Student: What surface does this minibinder cover on its target, an HPt domain-containing protein from Penicillium?

Target: METEQLEQNLDMAIFSQLLEMDHEEDRLTSSIAFYTFIERANNTIDDMEHALLNRDIRQLISSAECLQNAALELGLYRVQESCQNIRRANTTIKEDAEVSNVRREADPIHAEDEIGRLRNSVACARSTIDYFYNYVA

Starting binder: MSKEKFKKSELQKAIEAVKKYAPGSSFGRRMTLLLELVRELPLSKEQVKEILERIMKAFEREGLEKVAEEFKKIIEEL

Tutor: Its second and third helices lie over a largely nonpolar patch that includes the target's L18, M21, L28, I32, A33, F37 and L74. Around it sit the target's R40, E73 and an acidic loop running from D22 to D26. All structures and binding effects here are computed, not measured. Each design is compared with the best so far, the reference.

Student: In binder helix 2, L33 rests on the target's A70 and L74, while V38 grazes its I32. What does L33→V + V38→A do?

Tutor: It is predicted to boost binding and becomes the reference. V33 keeps both partners and adds the target's E73, and A38 still grazes I32. Smaller side chains may let the helix settle better, though neither swap can be credited alone.

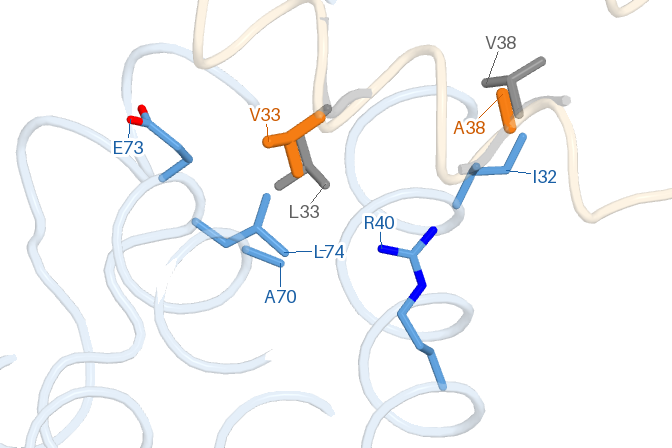
L33→V + V38→A near the target's I32, A70, E73 and L74, with old side chains gray, new ones orange and target residues blue. Only one of the repeated predictions is pictured each time, with dashes for its possible hydrogen bonds; the text follows the consensus of the predictions, so the two can differ.

Student: Binder E40 forms a salt bridge with the target's R40. What about E40→K?

Tutor: The calculation strongly disfavors it, and no reliable bound arrangement emerges. Lysine would put a positive charge beside the target's arginine, so repulsion is a likely cause.

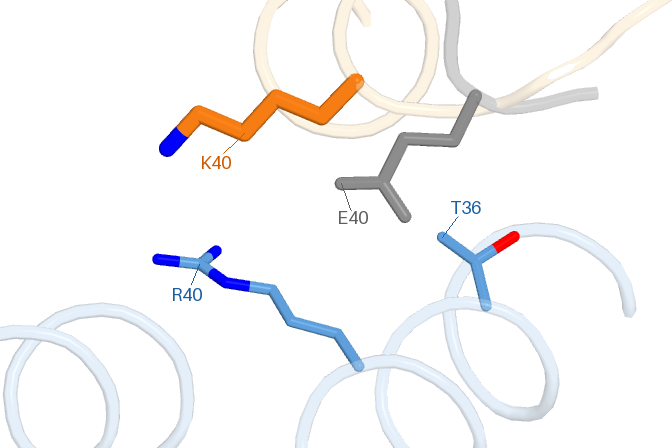
E40→K with the target's T36 and R40.

Student: In helix 3, I51 touches the target's L28 and I32. R54 pairs with its D22 and D26 and leans on H23 and L28. How does I51→V + R54→N fare?

Tutor: Predicted binding is about unchanged, so the reference stays. V51 makes only faint contacts, while N54 meets the target's M21 and hydrogen-bonds to T29. These gains may offset the lost salt bridges.

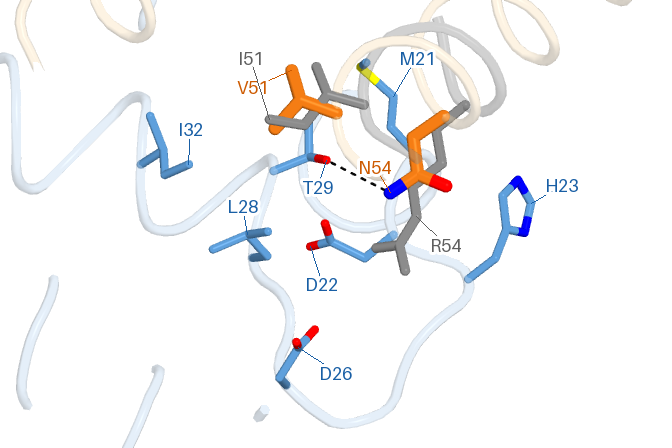
I51→V + R54→N among the target's M21, D22, D26, L28, T29 and I32.

Student: And R54→S alone, removing that same arginine from the acidic loop?

Tutor: The calculation shows no real preference. Serine hydrogen-bonds to the backbone of the target's M21, and the binder's R30 and L34 gain contact with its L18. The salt bridges seem to offer little net benefit.

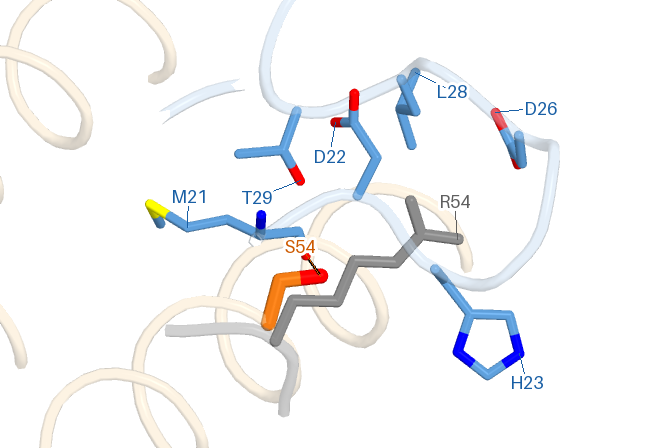
R54→S near the target's M21, D22 and D26.

Student: What if R54→D replaces the partner of the target's D22 and D26?

Tutor: That swap is favored by the calculation and joins the reference. D54 nestles against the target's M21, D22, H23 and T29, hydrogen-bonding to T29 and the H23 backbone. Asparagine also reaches T29, so the H23 bond may be the difference. The contacts don't fully explain a gain so close to D22's like charge.

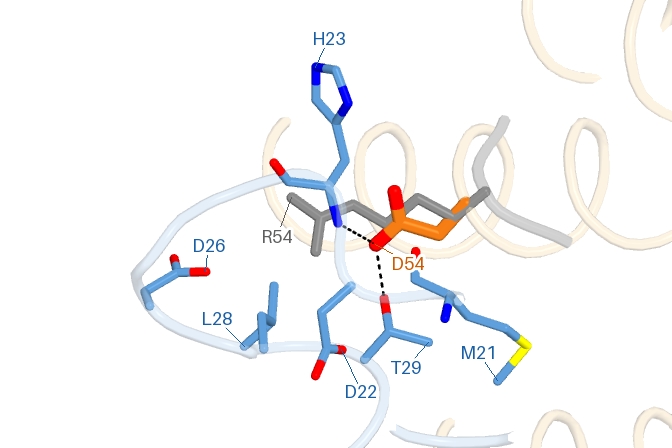
R54→D with the target's M21, D22, H23 and T29.

Student: Back in helix 2, L34 lies against the target's T29 and A33. What happens with L34→K?

Tutor: It is predicted to diminish binding sharply, leaving no dependable pose. This position faces the nonpolar patch, where burying a charge is probably costly.

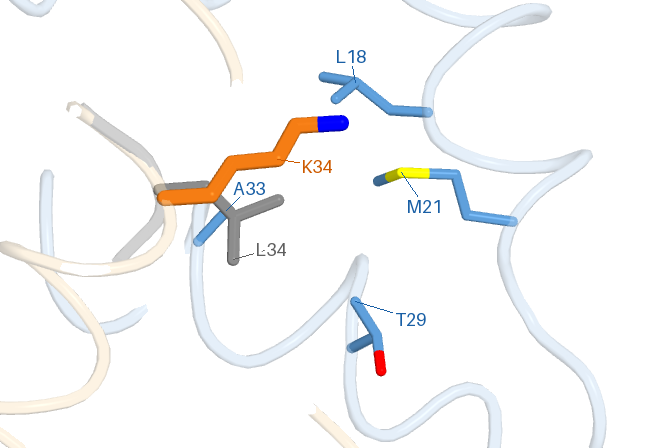
L34→K laid onto the earlier design's pose, near the target's L18, M21, T29 and A33.

Student: Take that leucine again, along with loop residue L41, which touches the target's I32 and T36. How about L34→V + L41→Q?

Tutor: The calculation favors the pair, and both enter the reference. V34 stays on the target's A33. Q41 retains leucine's contacts and adds hydrogen bonds to the target's T36 and E39. An amide plausibly suits this polar rim while valine keeps the center nonpolar, but their contributions can't be separated.

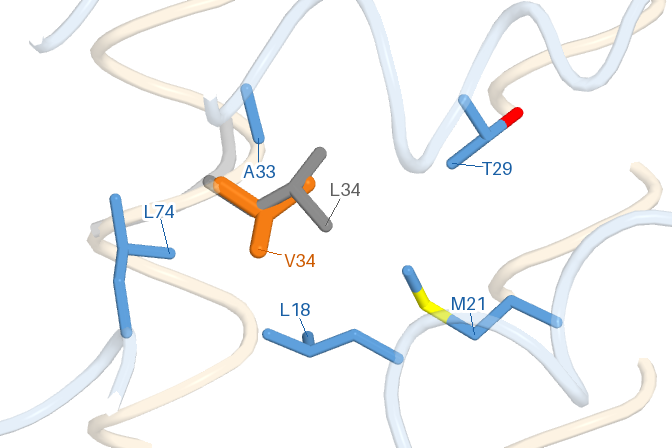
L34→V near the target's M21, T29 and A33.

Student: R61, in helix 3, only brushes the target's E20. What does R61→Y do?

Tutor: It leaves predicted binding much the same. Tyrosine finds no lasting partner on the target, suggesting that this position is peripheral.

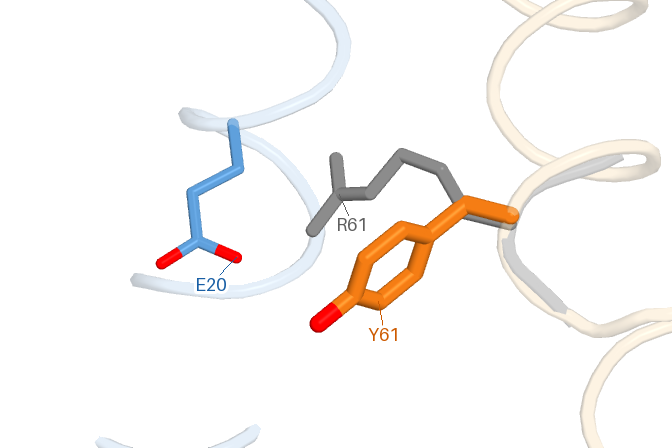
R61→Y with the target's E20.

Student: Binder R30 lies along the target's I14, L18 and E73, hydrogen-bonds to Q17 and the E73 backbone, and forms a salt bridge with E73. Binder A58 skims the target's M21. What about R30→I + A58→F?

Tutor: This design is disfavored by the calculation. I30 still touches the target's I14 and E73 but makes none of the polar links, and F58 merely brushes its Q17. Losing arginine's network is the likely cost, although F58 may contribute.

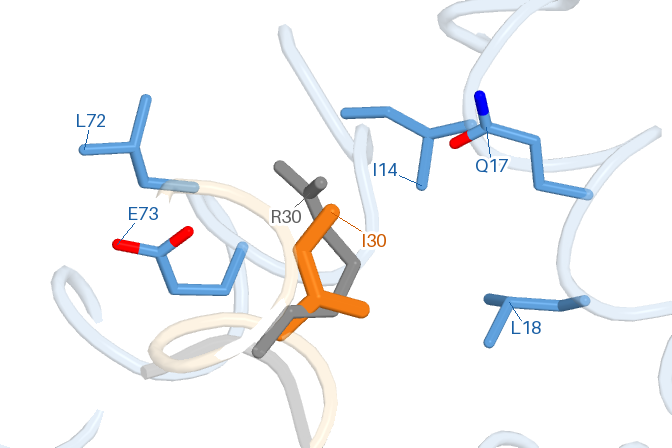
R30→I among the target's I14, Q17, L18 and E73.

Student: Binder A38 has only slight contact with the target's I32. How does A38→W compare?

Tutor: It is predicted to diminish binding. Tryptophan presses on the target's T29, I32 and A33 and hydrogen-bonds to the T29 backbone. However, the binder's Q41 and L43 lose the target's I32, and its I51 loses L28. The ring seems to gain contacts by prying its neighbors away.

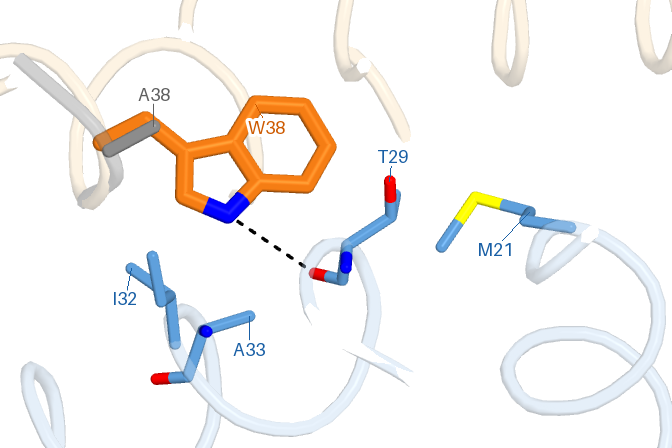
A38→W beside the target's T29, I32 and A33.

Student: S26 in helix 2 skims the target's E73, and binder I51 sits on its L28 and T29. And S26→N + I51→T?

Tutor: The prediction hardly moves. N26 has no stable contact and T51 touches only lightly, while the binder's V34 and L37 pick up the target's M21 and L74, respectively. Those adjustments may compensate.

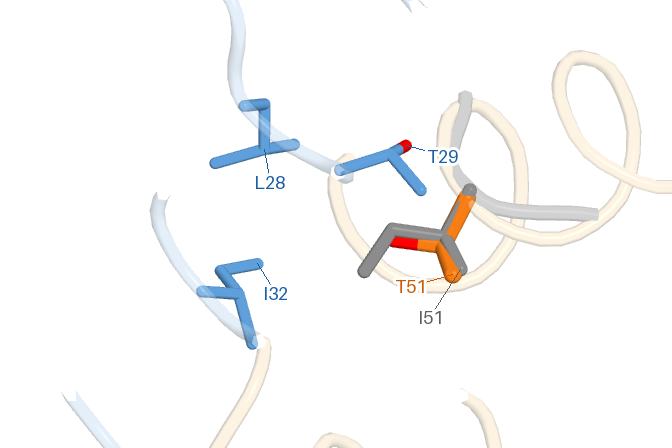
I51→T near the target's L28, T29 and I32.

Student: With A38 at the edge of the target's I32, and E62 in helix 3 just reaching its Q17, what does A38→R + E62→F give?

Tutor: A large predicted drop in binding. R38 lies on the target's I32 and A33, and F62 on its Q17. Binder V34 loses the target's A33, and Q41 loses its packing on T36 and its bond to E39. Given the tryptophan result, crowding at position 38 is plausible, perhaps worsened by charge, but F62 could share the blame.

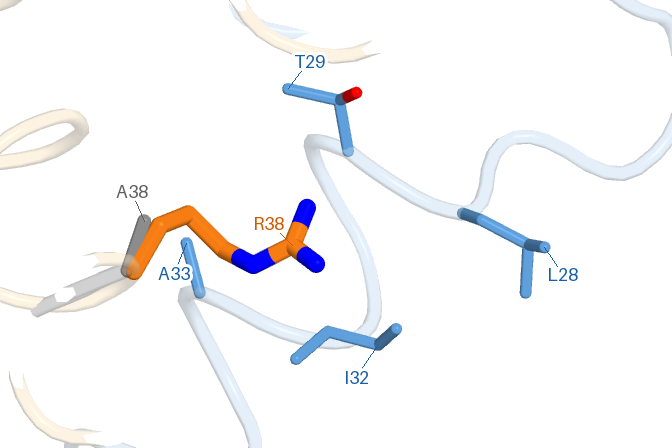
A38→R with the target's T29, I32 and A33.

Student: Binder E53 has no steady partner, and E62 grazes the target's Q17. What about E53→Q + E62→K?

Tutor: The calculation is essentially indifferent. Q53 stays clear of the target and K62 still grazes Q17, so charge probably matters little at these positions.

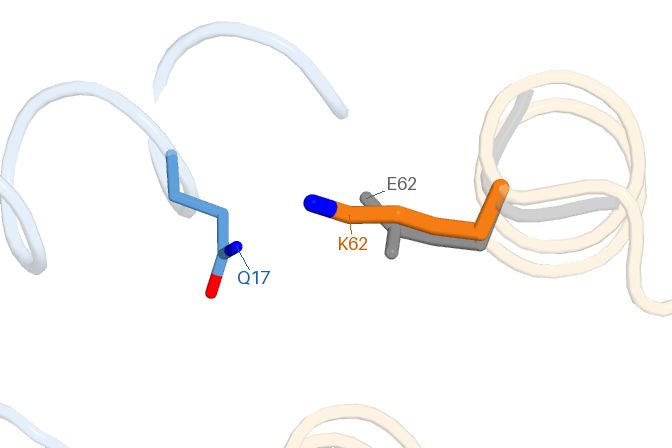
E62→K near the target's Q17.

Student: Binder R29 makes a salt bridge with the target's E73, while R61 brushes its E20. How does R29→H + R61→S do?

Tutor: Binding is predicted to stay about level. H29 only skims E73, and S61 has no lasting contact. The R29 bridge looks dispensable, perhaps because binder R30 also engages that glutamate.

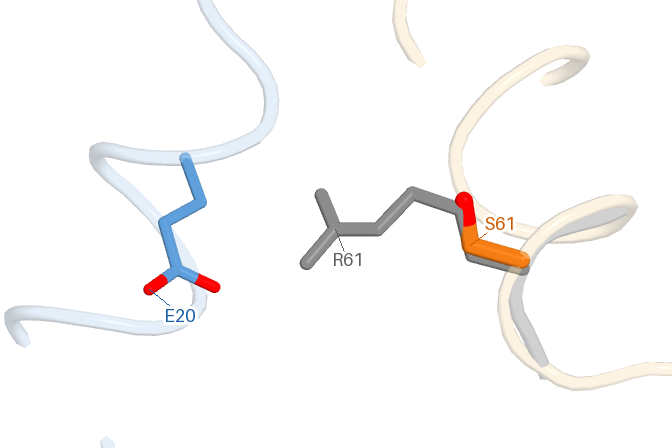
R61→S with the target's E20.

Student: Suppose R30→S + A58→E replaces the arginine spanning the target's I14, Q17, L18 and E73, and the alanine near its M21?

Tutor: The calculation disfavors this design. S30 keeps just the hydrogen bond to the target's E73 backbone, and E58 lies against its M21. Neither isoleucine nor serine reproduces arginine's mix of reach and charge, which may explain both losses, though position 58 changes each time too.

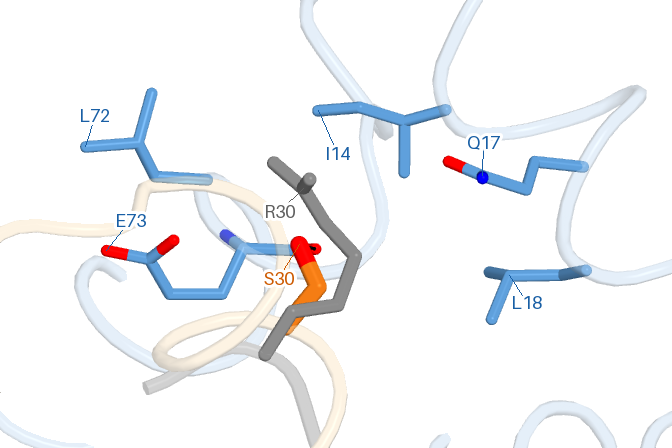
R30→S among the target's I14, Q17, L18 and E73.

Student: In helix 2, E36 grazes the target's R40, and L37 covers its A33, T36 and F37. What of E36→K + L37→M?

Tutor: There is no appreciable predicted change. K36 makes no steady contact, while M37 covers the same patch and extends to the target's R40. Methionine seems a fair substitute for leucine.

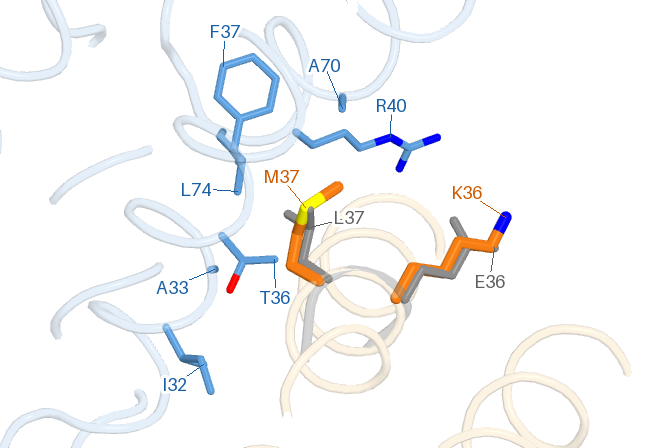
E36→K + L37→M near the target's A33, T36, F37 and R40.

Student: Now L37→K + E40→I, changing that same leucine and the glutamate that touches the target's T36 and pairs with its R40?

Tutor: The calculation rates it about even with the reference. K37 keeps leucine's partners, presumably through its hydrocarbon stem, and I40 rests on the target's T36 and R40. The salt bridge is expendable in this pairing, which suggests that E40→K suffers mainly from its positive charge.

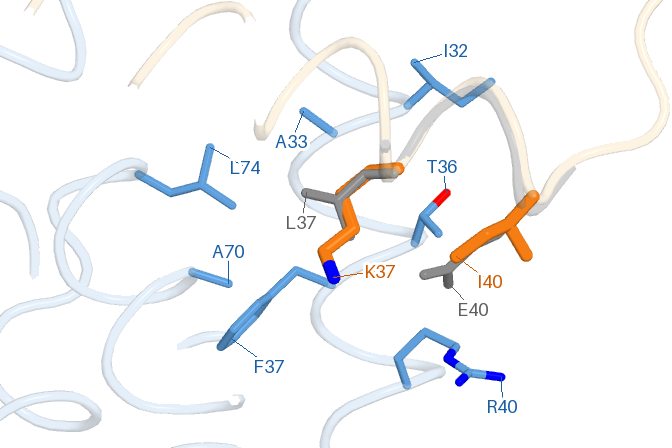
L37→K + E40→I with the target's A33, T36, F37 and R40.

Student: And E53→Q alone, where the binder's glutamate has no lasting contact?

Tutor: Predicted binding holds steady. Glutamine finds no partner either, consistent with a position outside the interface.

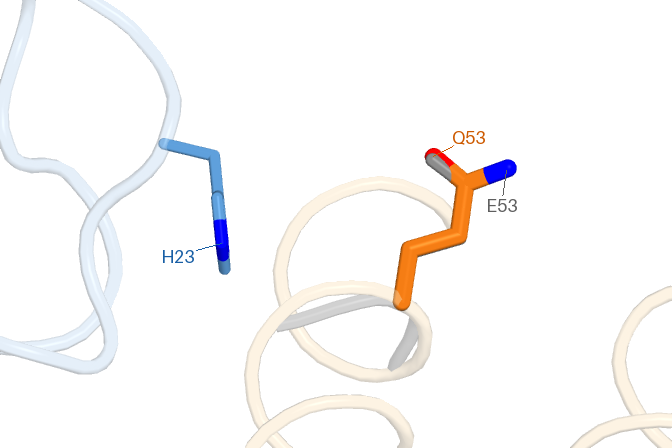
E53→Q with the target's H23.

Student: Which design comes out best overall?

Tutor: The reference carrying L33→V + L34→V + V38→A + L41→Q + R54→D. The calculation strongly favors it over the start, and its interface is modelled with confidence.

Final binder: MSKEKFKKSELQKAIEAVKKYAPGSSFGRRMTVVLELAREQPLSKEQVKEILEDIMKAFEREGLEKVAEEFKKIIEEL

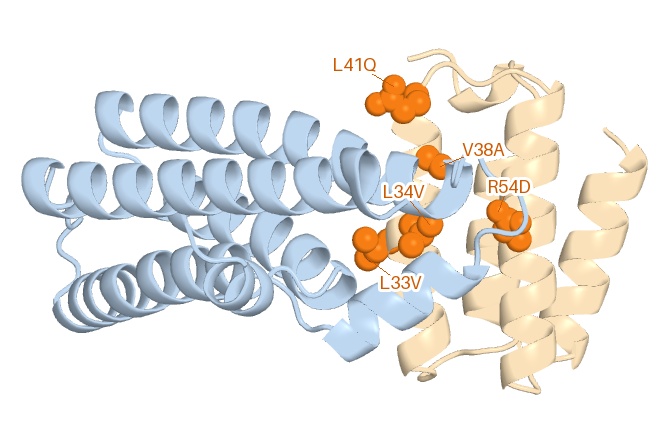
The final complex, with the target pale blue, the binder pale orange and side chains that differ from the start as orange spheres.

Student: So what does this target want from a binder?

Tutor: The predictions favor compact nonpolar residues at binder positions 33, 34 and 38, facing the target's A70, A33 and I32, respectively. Position 37 accepts a side chain with enough hydrocarbon to cover the target's A33, T36 and F37, whether leucine, methionine or lysine.

Around that center, they favor designs with arginine at 30 for the target's Q17 and E73, glutamine at 41 for its T36 and E39, and aspartate at 54 for its H23 and T29. The evidence for 30 and 41 comes from paired swaps. Positions 26, 29, 36, 51, 53 and 61 appear tolerant of the changes tried.

They argue against lysine at 34 or 40 and bulk at 38. Extra contacts are no sure gain either, since a side chain that makes them may displace its neighbors.